# Mutating a nanobody against an anti-sigma factor antagonist

The target is an anti-sigma factor antagonist from Bacillota: MGKMEETGIFEIREDCLLVHMPEEVDHHTTKSIRRLADHYLLDNRVQQIVFDFADTMFMDSSGIGLLSGRNARIACFGGRTIVINANPRIRKLLQIAGLQDQVCIMDEI

The starting nanobody, numbered sequentially: QVQLQESGGGLVQPGGSLRLSCAASGSISSEALLGWYRQPPGKQREWVATIDSKGKTNYADSVKGRFAISRDNAKNTVYLQMNDLKPEDTAVYYCNAFYNYEQSWGQGTQVTVSS

Computed backbone of the complex, before any changes:
Amino acid sequence: MGKMEETGIFEIREDCLLVHMPEEVDHHTTKSIRRLADHYLLDNRVQQIVFDFADTMFMDSSGIGLLSGRNARIACFGGRTIVINANPRIRKLLQIAGLQDQVCIMDEI
Amino acid sequence: QVQLQESGGGLVQPGGSLRLSCAASGSISSEALLGWYRQPPGKQREWVATIDSKGKTNYADSVKGRFAISRDNAKNTVYLQMNDLKPEDTAVYYCNAFYNYEQSWGQGTQVTVSS
Repeated sequence: MGKMEETGIFEIREDCLLVHMPEEVDHHTTKSIRRLADHYLLDNRVQQIVFDFADTMFMDSSGIGLLSGRNARIACFGGRTIVINANPRIRKLLQIAGLQDQVCIMDEI
Repeated sequence: QVQLQESGGGLVQPGGSLRLSCAASGSISSEALLGWYRQPPGKQREWVATIDSKGKTNYADSVKGRFAISRDNAKNTVYLQMNDLKPEDTAVYYCNAFYNYEQSWGQGTQVTVSS
């Protein structure tokens, strides 16, 4: 579970689900990411989900939907969503989509 | 190693106010995401508020407009000002710091809102 694949890597650290996002976040890659994230969120142990964009070069509207949907899910259990290491282009996409009002977007971690 | 210690909890009447403090010992980065969670009786711990290194705040819908989070990086302290308190705000309040892929939790401080 912890090793990098083309669709991302998932790690649990305490009650934090860390998702290392792939180089391209699009319709194809978000299918696998959504399925696996939902698996972890169903257990209700997760209080924080962290999307790490350190390796992400490109993201489209599928990625916006993924983040928004997962945030809505975890919020139902009192949790929160954090975005880290987004490059300026990704940050702008998140801002245009209004996600800065829903999730915590950090400059670095 | 970072250790977090909450203070300022207590018994308060509905409509009252409390200010919680959380002091960090050890080196906590000014880049850390700081926050408050609470655990109501018989329920799971739930997120309340966060404040990032730039001062941007986010709040759970249930506390928006009543609670205010702030941080003082010089003192390594995060605060939660709680106004217009309601019985449903009764909980153990926990301080949280997120930095470098890791979390630190405080021991909690009890807040009881009762007439």

All structures and outcomes here are computed predictions, and none has been tested by experiment.

## Step 1: T50->Q and F98->I

The binder's T50, in CDR2, rests on target C104, while F98, in CDR3, packs against target V50 and I82. Mutating both is computed to be strongly unfavorable, so the starting design remains the incumbent, the best so far.

The variant has no reliable placement on the target. Isoleucine may cover these hydrophobic strand residues less well than a ring, but T50->Q could also be responsible.

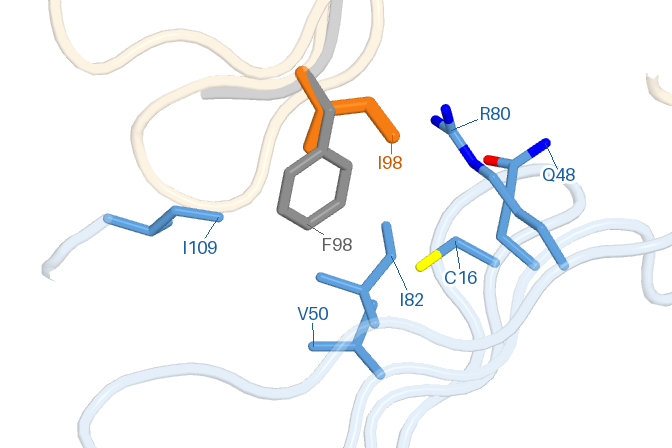
F98->I is overlaid on the earlier pose, with the old side chain gray, the new one orange, and target residues including V50 and I82 blue. These views use one predicted model apiece and draw its polar contacts as dashes; the description keeps to bonds found in a majority of the models.

## Step 2: F98->L and N100->D

Leucine now replaces the ring over target V50 and I82, and aspartate replaces CDR3 residue N100, which grazes target I109. The pair comes out far behind in the prediction.

No dependable pose emerges. Hydrophobicity alone may be insufficient at position 98, although the added charge clouds that inference.

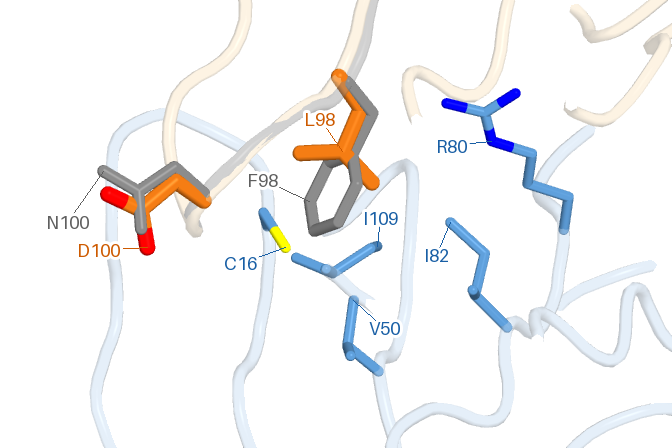
F98->L and N100->D are overlaid on the earlier pose near target V50, I82 and I109.

## Step 3: K56->S and F98->Y

In CDR2, K56 lies against target Q100 and hydrogen-bonds to its backbone. It becomes serine, while F98 gains a hydroxyl near target V50 and I82. This is predicted to impair binding severely.

The new contacts are uncertain. Burying a hydroxyl among nonpolar groups can be costly, but its effect is not isolated here.

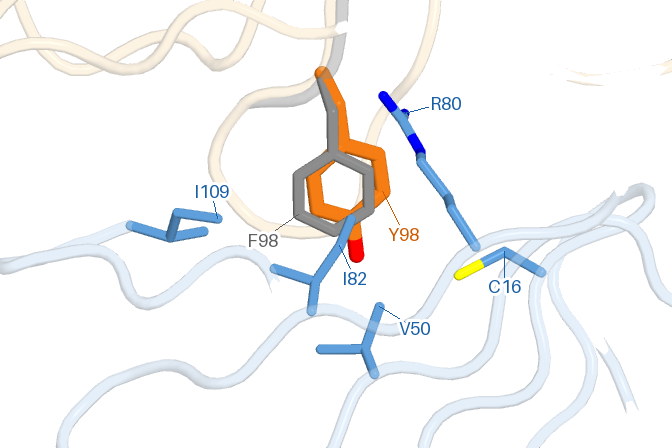
F98->Y is superimposed on the earlier pose beside target V50, R80 and I82.

## Step 4: E31->D and D52->P

E31, in CDR1, touches the similarly charged target E108, and D52, in CDR2, brushes target I105. The double mutant comes out behind in the prediction.

Its placement is unresolved. Aspartate keeps the potentially repulsive charge, and proline may distort CDR2.

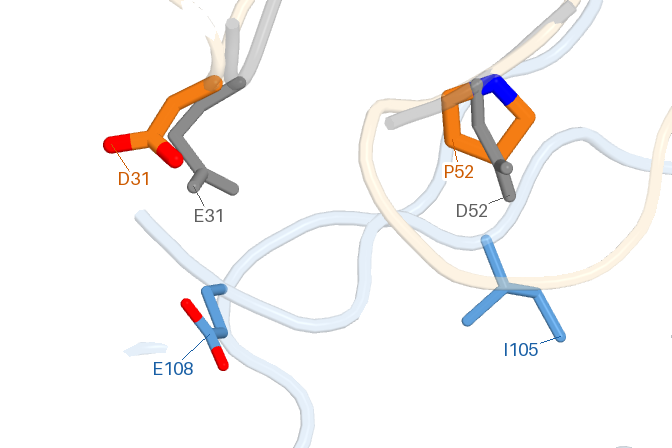
E31->D and D52->P appear with target I105 and E108.

## Step 5: Y101->L

Y101, in CDR3, packs against target R13, L18 and I84. It hydrogen-bonds to target D52 and N85 and, through its backbone, to R13. Leucine here is computed to be unfavorable.

No trustworthy pose results. The smaller side chain probably cannot match the ring's broad packing, and it offers no polar group.

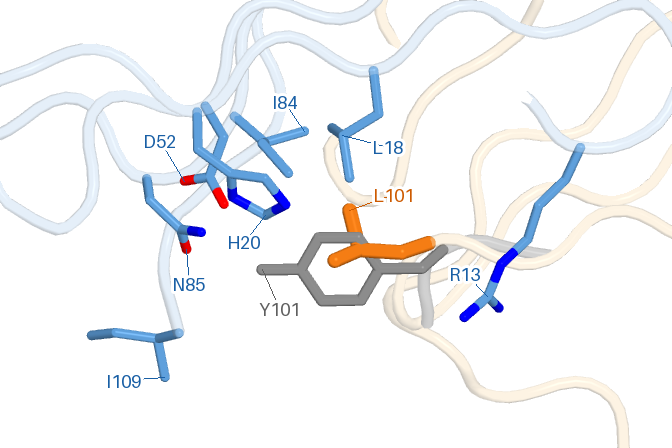
Y101->L is shown among target R13, L18, D52, I84 and N85.

## Step 6: L33->I

The binder's L33, in CDR1, sits against target I82, C104 and M106. Swapping it for its isomer is predicted to impair binding greatly.

The complex cannot be modelled with confidence. Since size and hydrophobicity hardly change, shape is the likely cause: isoleucine branches closer to the backbone.

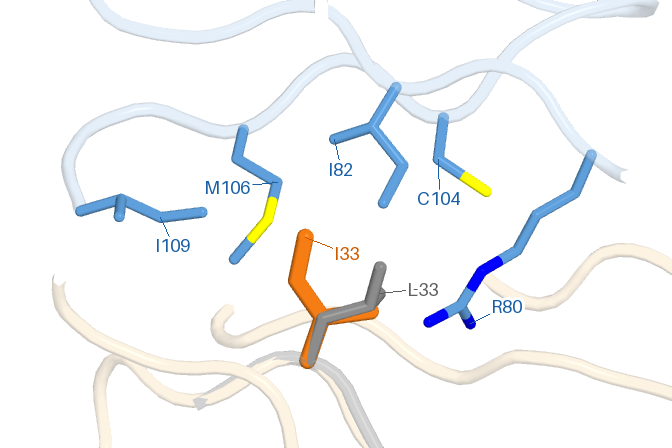
L33->I is overlaid on the earlier pose near target I82, C104 and M106.

## Step 7: Y99->F

This mutation removes the hydroxyl from Y99, a CDR3 residue that just reaches target I109. The variant comes out about level in the prediction, and the incumbent stays.

F99 makes no consistent contact, and framework R45 loses its backbone hydrogen bond to target Q47. The hydroxyl seems dispensable.

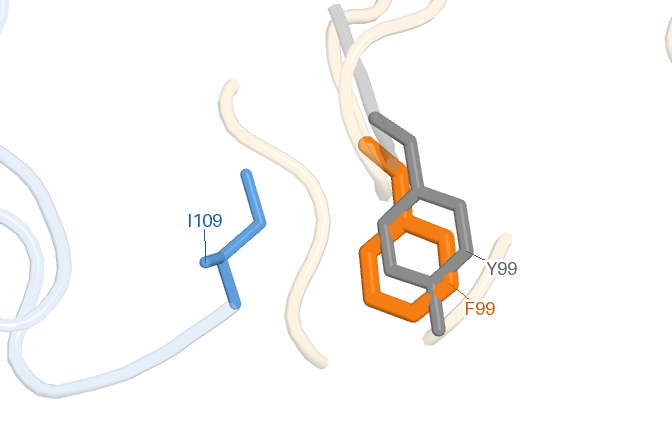
Y99->F is shown with target I109.

## Step 8: Q103->N

Q103, in CDR3, hydrogen-bonds to target D15 and Q48. Shortening it by a methylene is computed to be favorable, and this variant becomes the incumbent.

N103 keeps the same partners. Binder F98 gains packing against target Q48, and binder W105 against target Q47. Meanwhile, hydrogen bonds disappear from binder R45 to target Q47 and from binder Y101 to target D52 and N85. The shorter amide may let this part of CDR3 sit closer.

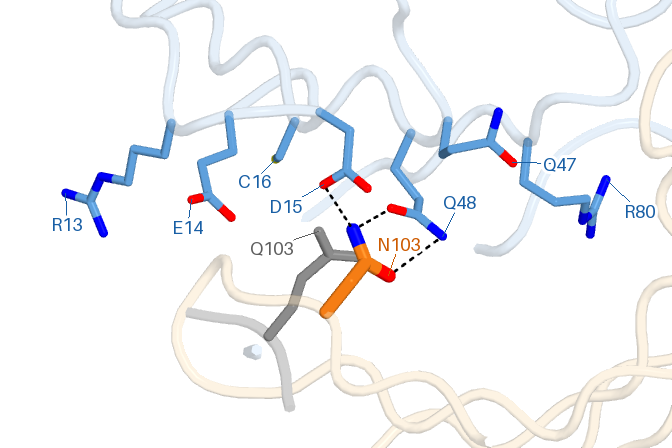
Q103->N appears with target D15, Q47 and Q48.

## Step 9: D52->W

In the new incumbent, binder D52 lightly touches target M106. Tryptophan in its place falls far behind in the prediction.

With no reliable pose to inspect, one possible explanation is that the indole is too bulky for this site.

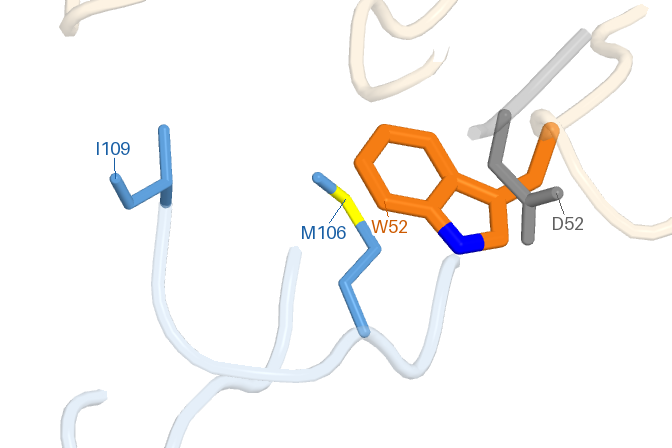
D52->W is drawn near target M106 and I109.

## Step 10: E31->Q and N103->E

One mutation neutralizes E31 near target E108. The other puts an acid at position 103, which hydrogen-bonds to target D15 and Q48. Together they are predicted to impair binding sharply.

The binding geometry is uncertain. Repulsion between the new glutamate and target D15 plausibly outweighs any relief in CDR1.

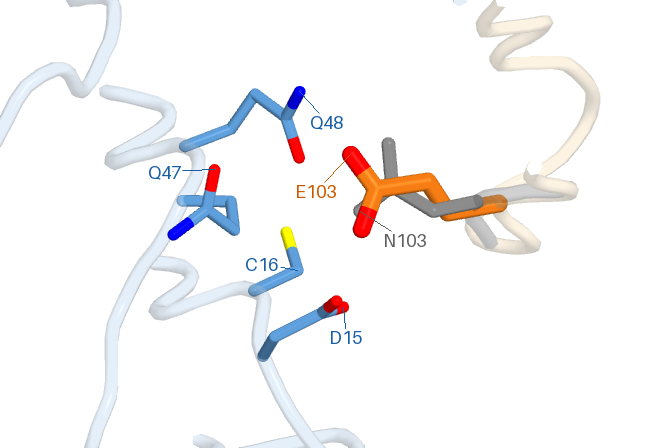
N103->E is superimposed on the earlier pose beside target D15 and Q48.

## Step 11: N58->I and Y101->E

N58, in CDR2, skims target R80, Q100 and D101, while Y101 now rests on target R13, L18, I84 and I109. Replacing both is computed to be highly unfavorable.

No clear pose emerges. Trading a ring for a charge on a largely hydrophobic patch is a likely cost, though N58->I may contribute.

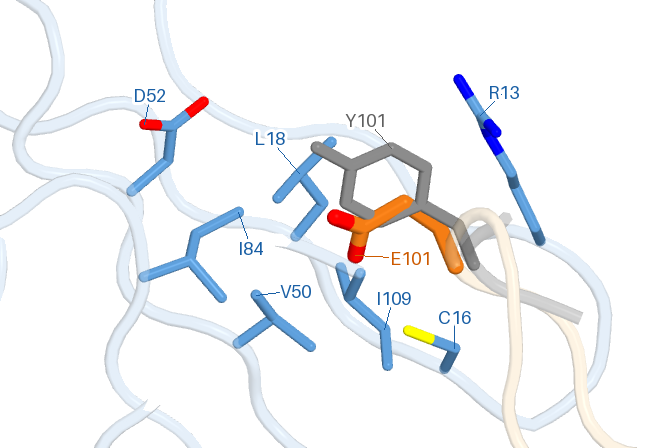
Y101->E is overlaid on the earlier pose among target R13, L18, I84 and I109.

## Step 12: N96->P and F98->Y

At the base of CDR3, N96 grazes target Q48. Nearby, F98 contacts target C16, Q48, V50, I82 and I109. The prediction puts this variant far behind the incumbent.

Its contacts cannot be assigned. Proline may disturb the backbone leading into the loop, and the tyrosine hydroxyl may again fit poorly.

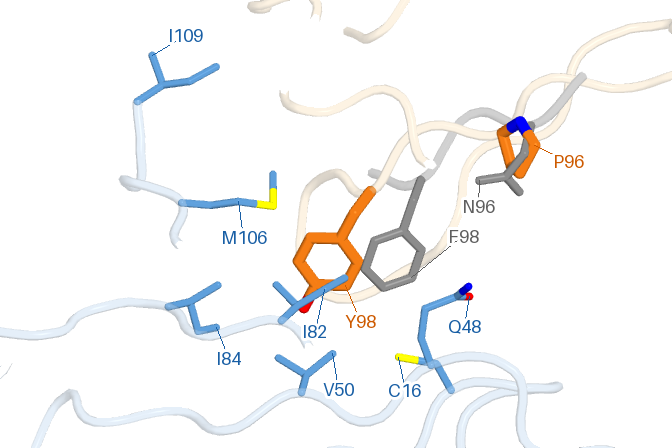
N96->P and F98->Y appear with target Q48, V50 and I82.

## Step 13: L33->R and N103->H

Arginine replaces the leucine lying on target I82, C104 and M106, and histidine replaces the amide bonded to target D15 and Q48. The combination is computed to be very unfavorable.

The binder finds no convincing placement. A long, charged side chain probably suits the hydrophobic patch badly, and histidine may not reproduce the amide's geometry.

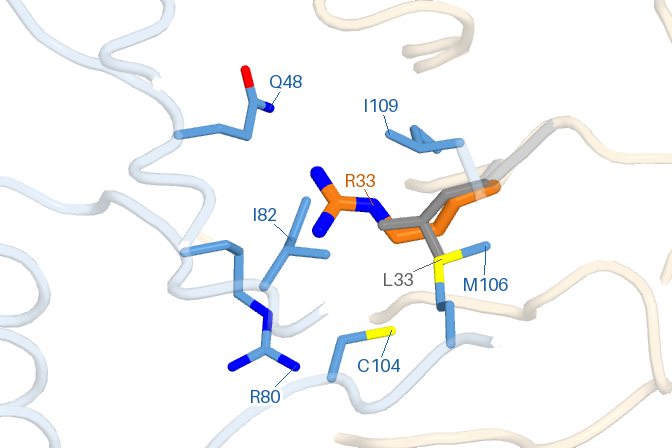
L33->R is superimposed on the earlier pose near target I82, C104 and M106.

## Step 14: D52->N and Y99->W

The binder's D52 and Y99 make only glancing contact, with target M106 and I109 respectively. These mutations are predicted to improve binding greatly, and both join N103 in the incumbent.

N52 hydrogen-bonds to the backbone of target I105, while W99 brushes target M106. In the framework, Q44 gains a hydrogen bond to the backbone of target F77, and R45 forms a salt bridge with target D15 and recovers its bond to Q47. Binder E31 no longer sits close to target E108, K54 loses its salt bridge to target D107, and F98 leaves target C16.

Unlike aspartate, asparagine can donate a side-chain hydrogen bond, which may help seat CDR2. Neither mutation is tested alone, so the credit belongs to the pair.

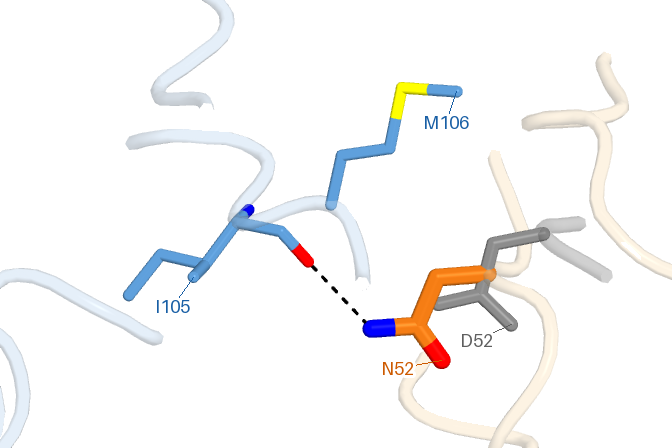
D52->N is shown with target I105 and M106.

## Step 15: E31->K and K56->S

E31 now just reaches target M106, while K56 packs against target Q100 and forms a salt bridge with target D101. The pair of mutations is computed to be roughly neutral and is not carried forward.

K31 only skims target M106 and E108, and S56 has no lasting contact. The K56 salt bridge appears nonessential, unless the two changes offset each other.

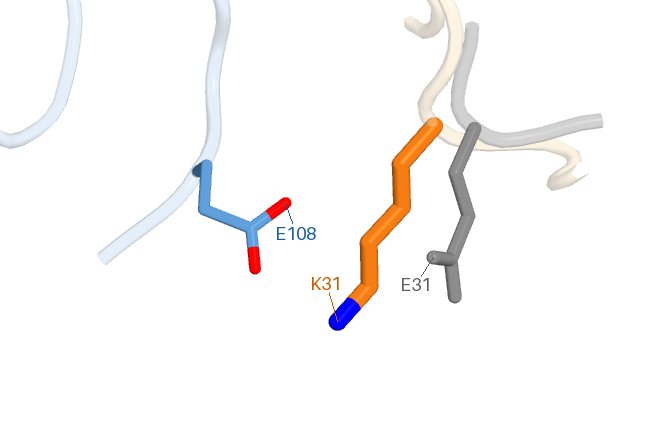
E31->K is drawn beside target E108.

## Step 16: F98->M

The incumbent's F98 lies against target V50, I82 and M106. Methionine, introduced alone, is predicted to impair binding severely.

M98 still packs against target C16, Q48, V50, I82 and I109, and binder N96 and N103 gain hydrogen bonds to target Q48 and D15 respectively. However, framework Q44 and R45 lose polar links to target F77, D15 and Q47. The rigid ring may hold the binder in an orientation that a flexible chain cannot maintain.

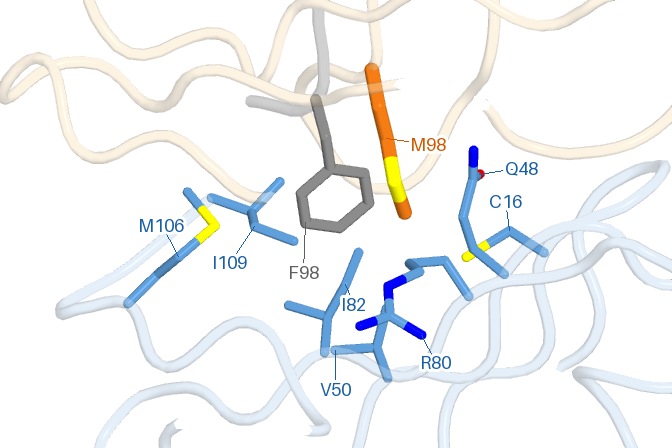
F98->M appears among target C16, Q48, V50, I82 and M106.

## Step 17: I28->V and E31->H

Both sites lie in CDR1, where I28 has no persistent target contact and E31 grazes target M106. This variant comes out ahead in the prediction and becomes the incumbent.

H31 packs against target I109, while V28 still makes no regular contact. Binder W47 gains packing on target C104, T50 hydrogen-bonds to target R80, and N58 bonds to the backbone of target V103, although R45 loses a hydrogen bond to target Q47. The histidine ring may supply useful packing, but valine could also help by adjusting the loop.

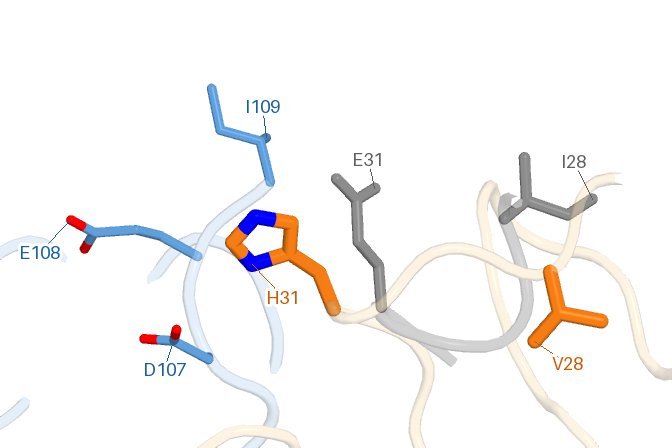
I28->V and E31->H are shown with target D107, E108 and I109.

## The final design: I28->V, E31->H, D52->N, Y99->W and Q103->N

The best design overall comes out far ahead of the start in the prediction, with a confidently modelled interface: QVQLQESGGGLVQPGGSLRLSCAASGSVSSHALLGWYRQPPGKQREWVATINSKGKTNYADSVKGRFAISRDNAKNTVYLQMNDLKPEDTAVYYCNAFWNYENSWGQGTQVTVSS

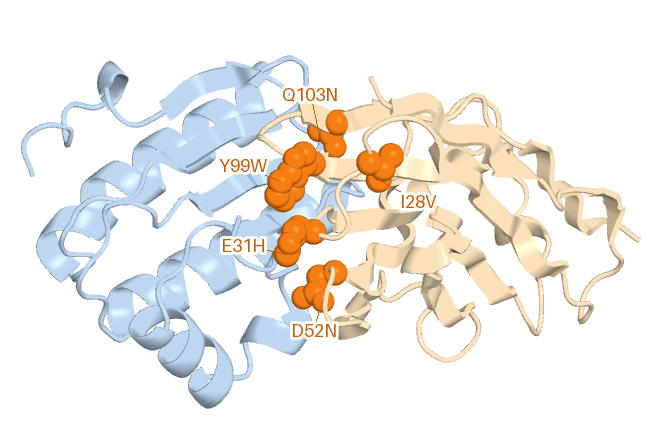
The final complex shows the target in pale blue, the binder in pale orange, and the mutated side chains as orange spheres.

## What this target wants from a binder

The predictions favor a precisely shaped hydrophobic center, with binder L33 and F98 covering target V50, I82 and M106, and the Y101 ring on target L18 and I84. Around it they favor short, neutral amides: N103 by target Q48 and, introduced together with W99, N52 at the backbone of target I105. Framework Y37, R45 and W47 add contacts with target D15, Q48, G78 and R80. Binder positions 31, 56 and 99 appear more tolerant, with H31 favored alongside V28.

The predictions argue against even conservative replacement of L33, F98 or Y101, and against bulk at binder position 52. Proline at 52 or 96 and glutamate or histidine at 103 also look risky, though each is seen only alongside another mutation.